The target, an antibiotic biosynthesis monooxygenase family protein from Pseudomonadota, has the sequence: MPVYVIASLIPKPEHAQTVETELRSLVAATRTEPGNLRYDLFRQADGSPGFDLFEVYEDAAALEAHRASPHYIAYRAKAGEWLAQPPVVKVLAALDAVQS

The starting binder is a nanobody (VHH) with the sequence: DVQLVESGGGLVQAGGSLRLSCAASGFTLSSYFIYWGRQAPGKGREWVSDIDPKDGWTYYASSVKGRFTISRDNAKNTLYLQMNNLKPEDTALYYCVKVTVIGPDGVSEVWGQGTQVTVSS

In silico complex, binder last:
């Protein structure tokens, strides 16, 4: 069963560019994971600081592999000082989603 | 030099509680990213919980959120994992990991030996 994740990240204003750069690197690395089906990065359309990720994994084990990966851990080890608030992370099951 | 020593594991009935400790030596716990992981027999490693070194924000895997609580005692240089309402699927070797970033996608990790938690039904 695919697992869906929505993560919302609010950077400190002085770190917004750094967070975007790091998240773009995380996107590239995450897409190489065999169990990652989708990893999309968004910014606020109105230009305010904030990023969202939409993630899809083939199953729960694939999500766990992502969270144990070197690229994710490296991001996590750095990110706390850059964010204005704790990330909001929702792990979701599909009710009606396009499957891939 | 740098060491992480886990303790507090054991055999416990489902619904029970355990408190795990991870004693750090050779470095200051609050200066580094440290996380609790676990590995069940025949399964891959699972990240369980961490606490941000600077801001103290706590994070949990979905499977343990609401049941496990991570905390840190800087005076004792020790990380804790309070585990409540334990389930048979929580059976695993629990370990803590010190992370040093060595590149954009690279880390160097120091692992503890781990402490076994076995939850009987």
């Amino acid at each position: 069963m695919p697992v869906y994740v929505i993560a919302s990240l609010i950077p400190k204003p002085e770190h917004a560019q750094t967070v975007e750069t790091e998240l773009r690197s995380l996107v590239a690395a995450t897409r190489t994971e065999p169990g990652n089906l989708r990893y999309d990065l968004f910014r606020q359309a109105d230009g305010s600081p904030g990023f969202d990720l939409f993630e899809v994994y083939e199953d729960a084990a694939a999500l766990e592999a992502h969270r144990a990966s070197p690229h994710y851990i490296a991001y996590r080890a750095k990110a706390g000082e850059w964010l204005a608030q704790p990330p909001v992370v929702k792990v979701l099951a599909a009710l009606d989603a396009v499957q891939s | 030099d740098v060491q992480l020593v886990e303790s507090g594991g054991g055999l416990v009935q489902a619904g029970g509680s355990l408190r795990l400790s991870c004693a750090a030596s050779g470095f200051t716990l609050s200066s580094y990213f440290i996380y609790w992981g676990r590995q069940a027999p025949g399964k891959g490693r699972e990240w369980v919980s961490d606490i941000d070194p600077k801001d103290g924000w706590t994070y949990y895997a979905s499977s343990v959120k609401g049941r496990f609580t991570i905390s840190r005692d800087n005076a004792k240089n020790t990380l804790y994992l309070q585990m409540n309402n334990l389930k048979p699927e929580d059976t695993a070797l629990y370990y803590c990991v010190k992370v040093t970033v060595i590149g954009p996608d690279g880390v160097s990790e120091v692992w503890g030996q781990g402490t076994q938690v076995t939850v009987s039904s």

The site consists mainly of a helical stretch of the target, from E64 to E81, and the loop that follows, from L83 to P87. Target I73, A74 and A77 form a nonpolar patch beside the charged R76. The nanobody covers the site with all three complementarity-determining regions (CDRs) and part of its framework. Residues are numbered sequentially along each chain, not by an antibody scheme. All structures and effects on binding come from a predictive model, and none is measured. Each step applies one or two substitutions to the incumbent, the best binder so far.

The first step is Y59G+V107L. In CDR2, Y59 lies against target R76 and P87, while V107 in CDR3 covers target I73 and A74. The variant is far less likely to bind, by the model. It has no reliable placement, so its contacts cannot be read. Losing the aromatic ring is a plausible cause, although the leucine may also contribute.

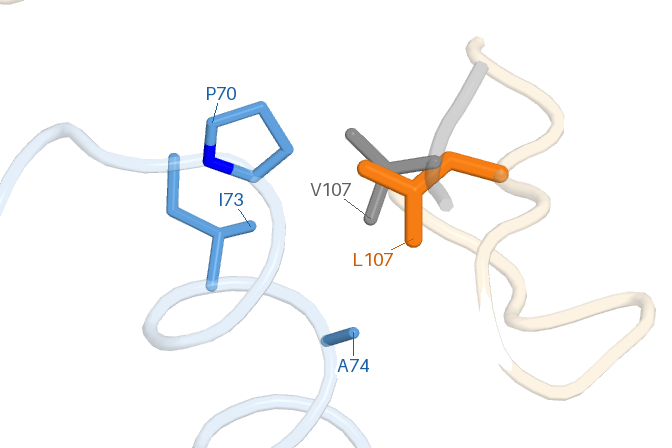
V107L beside target P70, I73 and A74, with the old side chain in gray, the new one in orange and target residues in blue. In every panel, a dashed line is a polar contact in that particular model; the text goes by what most predictions agree on, which may be fewer bonds.

W57H+D105W alters the CDR2 tryptophan that spans target L83, A84, Q85 and P86, and the CDR3 aspartate that rests on target H71. The pair is predicted to be strongly deleterious, and the model settles on no convincing complex. Histidine may cover too little of the loop, or tryptophan may be too bulky at 105.

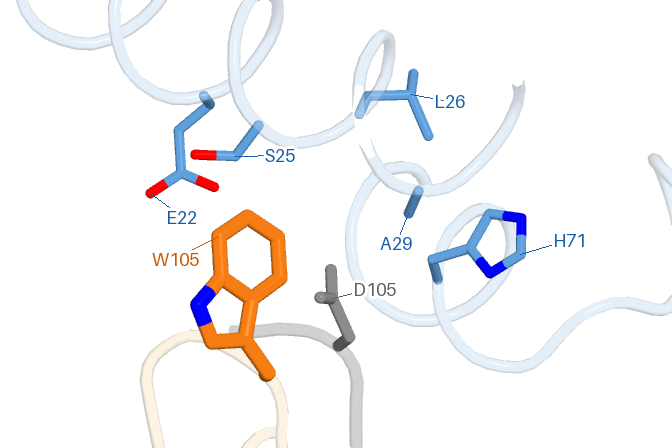
D105W with target E22, S25, L26, A29 and H71.

Again from the starting design, D105N+V107I changes the CDR3 residues that touch target H71 and target I73 and A74, respectively. The result is a far better predicted binder and becomes the incumbent. N105 keeps its contact and adds a hydrogen bond to target S25, while I107 extends its packing to target P70. A neutral amide and one extra carbon plausibly improve the fit without disturbing it, though their shares cannot be separated.

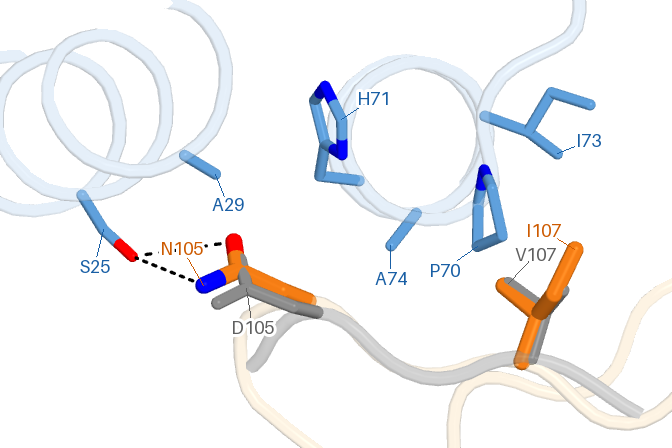
D105N+V107I with target S25, A29, P70, H71, I73 and A74.

Y35S replaces a CDR1 tyrosine that leans on target I73. By the model, binding becomes much less likely. Serine makes no lasting contact with the target, which suggests that a hydroxyl is of little use here without the reach and surface of the ring.

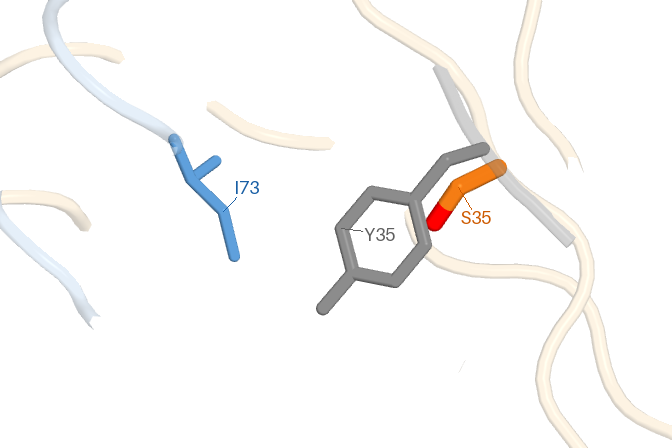
Y35S beside target I73.

Also in CDR1, F33E changes a phenylalanine that, in the incumbent, sits against target I73, R76 and A77. The substitution is predicted to be highly deleterious, and the binding geometry becomes uncertain. Glutamate could in principle pair with the arginine, but that prospect apparently does not repay the loss of a ring over nonpolar surface.

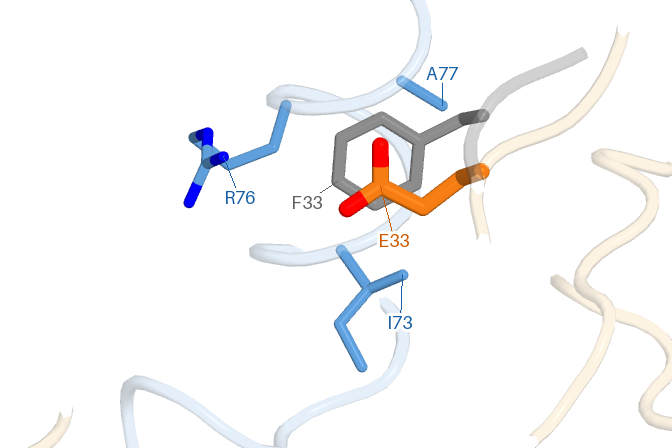
F33E with target I73, R76 and A77.

In Y59W+N105Y, the old tyrosine contacts target R76 and P87, and the old asparagine hydrogen-bonds to target S25 while touching target H71. This variant is a much poorer predicted binder. W59 retains both partners, whereas Y105 lies against target S25 and A29, without the hydrogen bond or the histidine contact. Those losses may matter, but the larger ring at 59 could carry its own cost.

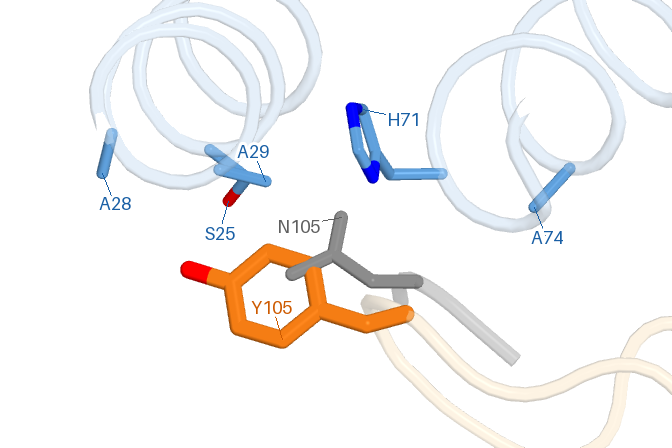
N105Y with target S25, A28, A29, H71 and A74.

F33I puts a branched aliphatic side chain in place of the ring that meets target I73, R76 and A77. The model finds this design far less likely to bind and cannot position it with confidence. Hydrophobicity alone therefore seems insufficient at 33, where the flat shape of phenylalanine probably counts.

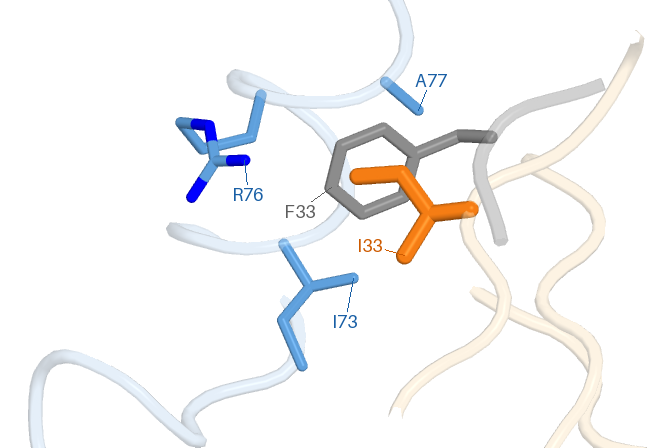
F33I with target I73, R76 and A77.

N105S shortens the side chain that bonds to target S25 and rests on target H71. The change is predicted to be deleterious. S105 still touches the histidine but loses the hydrogen bond, presumably because it falls short of its partner.

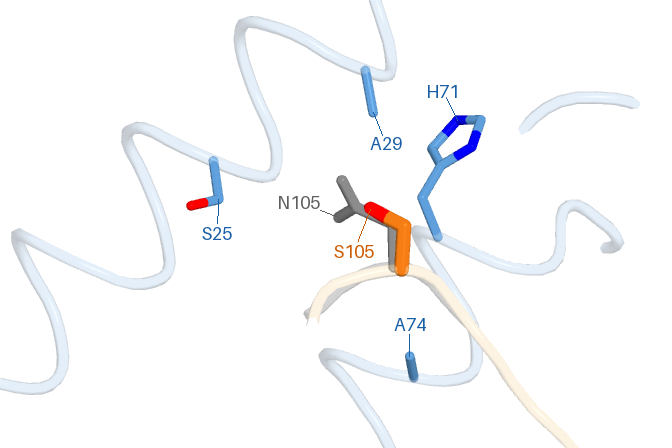
N105S with target S25, A29, H71 and A74.

V101W enlarges a CDR3 residue lying against target A74 and K78. A far poorer predicted binder results, with no dependable arrangement on the target. The likely explanation is that the indole needs more room than the helix leaves.

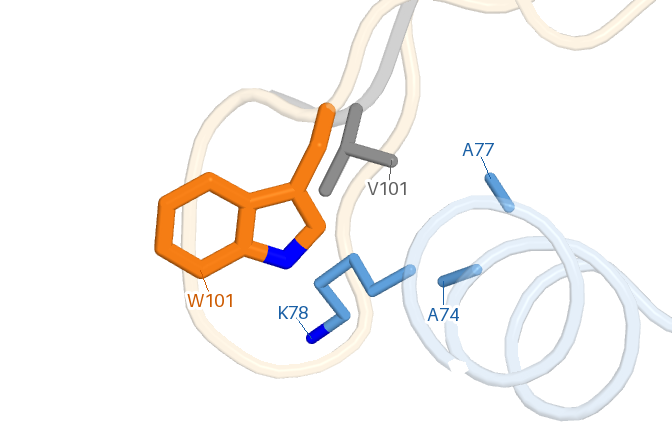
V101W with target A74, A77 and K78.

P104S+G106T acts on CDR3, where the proline only grazes target S25, A74 and K78, and the glycine brushes target A74. The variant is more likely to bind, by the model, and both substitutions are carried forward. S104 forms a hydrogen bond to target S25, while T106 remains at the margin of target A74. The new bond is a reasonable explanation, although replacing a proline and a glycine also changes the shapes available to the loop.

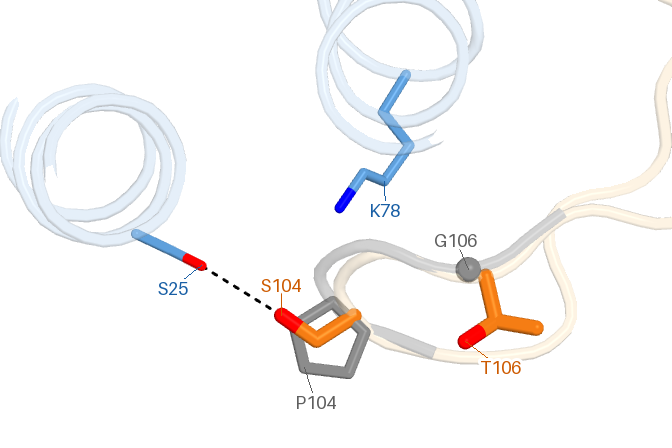
P104S+G106T with target S25 and K78.

G103S+S104P replaces a glycine that has no consistent target contact and restores proline where serine bonds to target S25. The combination is predicted to be deleterious. S103 just reaches target A74, and P104 makes only glancing contact with target E22, S25, H71, A74 and K78. This agrees with a useful hydrogen bond at 104, though the change at 103 prevents a clean test.

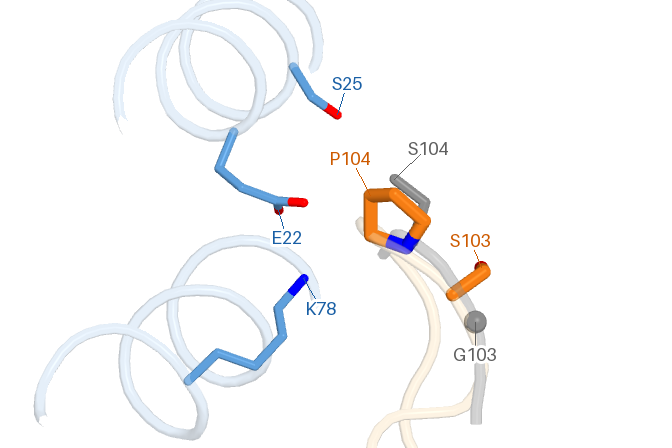
G103S+S104P with target E22, S25 and K78.

D55N converts a CDR2 aspartate, in faint contact with target G80, to its amide. This design is a better predicted binder and takes over as the incumbent. N55 hydrogen-bonds to the backbone of target G80. Unlike a carboxylate, an amide can donate to a backbone carbonyl, which probably explains the gain; removing a negative charge near target E81 may also help.

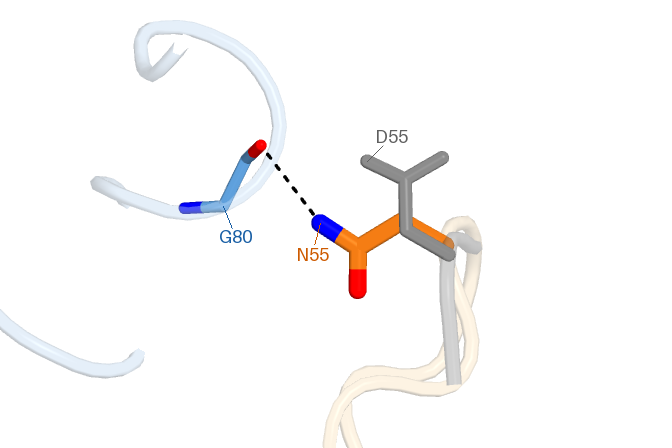
D55N beside target G80.

F33R introduces a long, basic side chain where phenylalanine covers target I73, R76 and A77. Its effect is predicted to be severely deleterious. R33 still meets target R76 and A77 and gains a hydrogen bond to the backbone of the former, but it leaves target I73 and brings two positive charges together. Repulsion and lost ring packing appear to outweigh the bond.

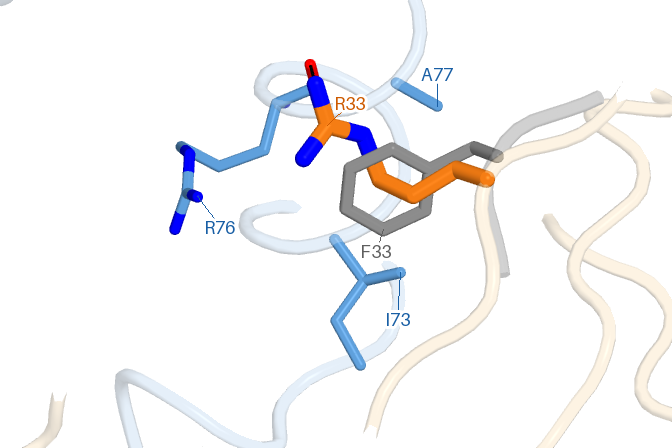
F33R with target I73, R76 and A77.

K54R+W57M changes two CDR2 residues: the lysine, which in this incumbent only skims target E81, and the tryptophan lying along target L83 to P86. The variant is much less likely to bind, by the model. R54 forms a salt bridge with target E81 and also contacts target G80, but M57 retains only target P86. Uncovering the loop probably costs more than the arginine can recover.

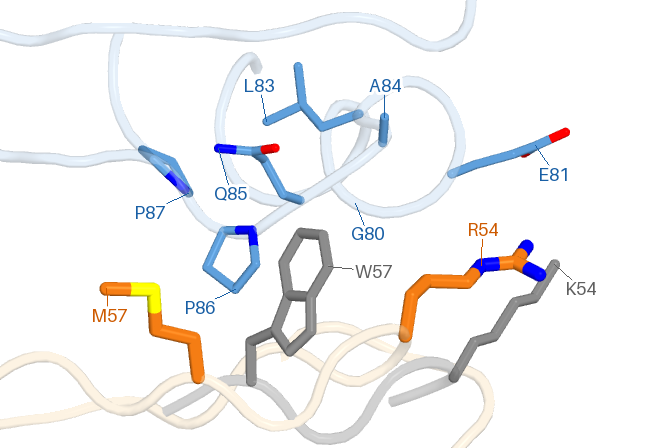
K54R+W57M with target G80, E81 and L83 to P87.

D50I+Y59P alters the CDR2 aspartate that forms a salt bridge with target R76 and the tyrosine that flanks target R76 and P87. The outcome is a far poorer predicted binder, for which no trustworthy complex emerges. Isoleucine cannot balance the arginine's charge, and proline removes the aromatic ring and may distort the backbone. Either could suffice.

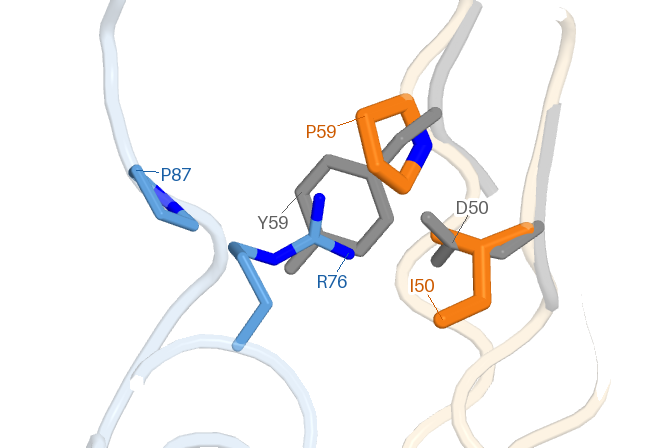
D50I+Y59P, superimposed on the incumbent's pose, with target R76 and P87.

K54N removes the charge from the lysine at the edge of target E81. The substitution is predicted to be neutral, and the incumbent stays. N54 touches that glutamate just as lightly, suggesting that the lysine contributes little in this background.

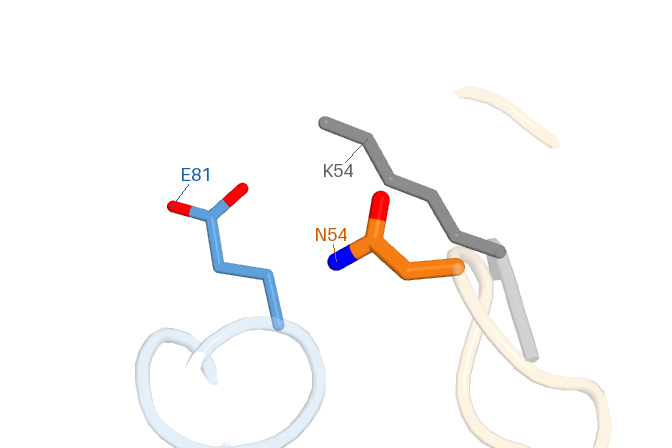
K54N beside target E81.

V99M+I107M exchanges two branched CDR3 residues, V99 on target I73 and I107 on target P70, I73 and A74. By the model, the variant is far less likely to bind, and its position on the target is unresolved. Longer, more flexible methionines may fit this patch less well than compact side chains, though neither position is tested alone.

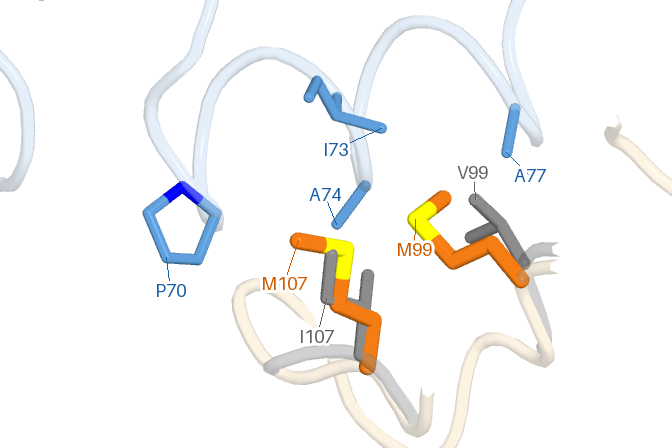
V99M+I107M with target P70, I73, A74 and A77.

V101F+N105H replaces the valine against target A74 and K78 and the asparagine that engages target S25 and H71. The variant is about as likely to bind as the incumbent, by the model, and is not adopted. F101 adds target A77 to the valine's contacts, while H105 trades the asparagine's partners for a hydrogen bond to target E22. Both changes may be tolerated, or a gain at one may offset a loss at the other.

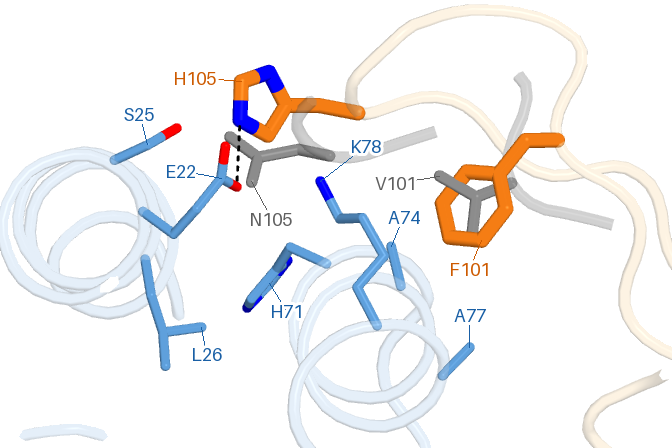
V101F+N105H with target E22, S25, L26, H71, A74, A77 and K78.

The best design overall carries D55N+P104S+D105N+G106T+V107I. It is a far better predicted binder than the start, with a confidently modelled interface, and has the sequence: DVQLVESGGGLVQAGGSLRLSCAASGFTLSSYFIYWGRQAPGKGREWVSDIDPKNGWTYYASSVKGRFTISRDNAKNTLYLQMNNLKPEDTALYYCVKVTVIGSNTISEVWGQGTQVTVSS

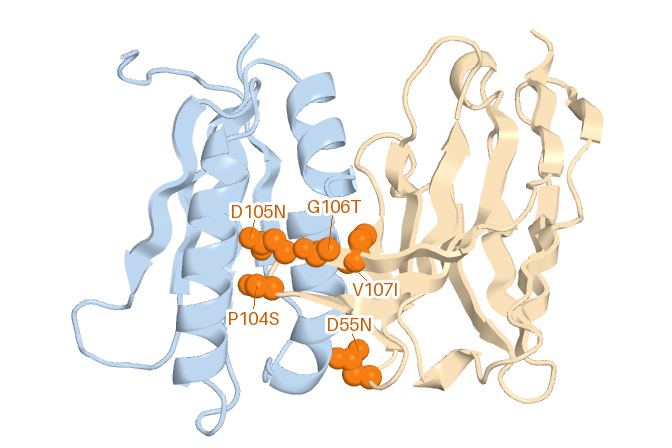
The final complex, with the target in pale blue, the binder in pale orange and the side chains that differ from the start as orange spheres.

Against this target, the predictions favor close nonpolar packing around target I73, A74 and A77, supplied by aromatic F33 and Y35 and compact, branched V99, V101 and I107 on the binder. They also favor keeping acidic D50 and aromatic Y59 against target R76, and the broad ring of W57 across the target loop, although the evidence for these three, as for 99 and 107, comes from paired substitutions. At the rim, the preference is for neutral hydrogen-bonding side chains of suitable length: N55 for the backbone of target G80, and S104 and N105 for target S25. Binder position 54 appears more tolerant. The predictions argue against charged or aliphatic replacements at binder position 33, shortening 35 or 105 to serine, tryptophan at 101, and gaining a polar contact at the expense of aromatic packing.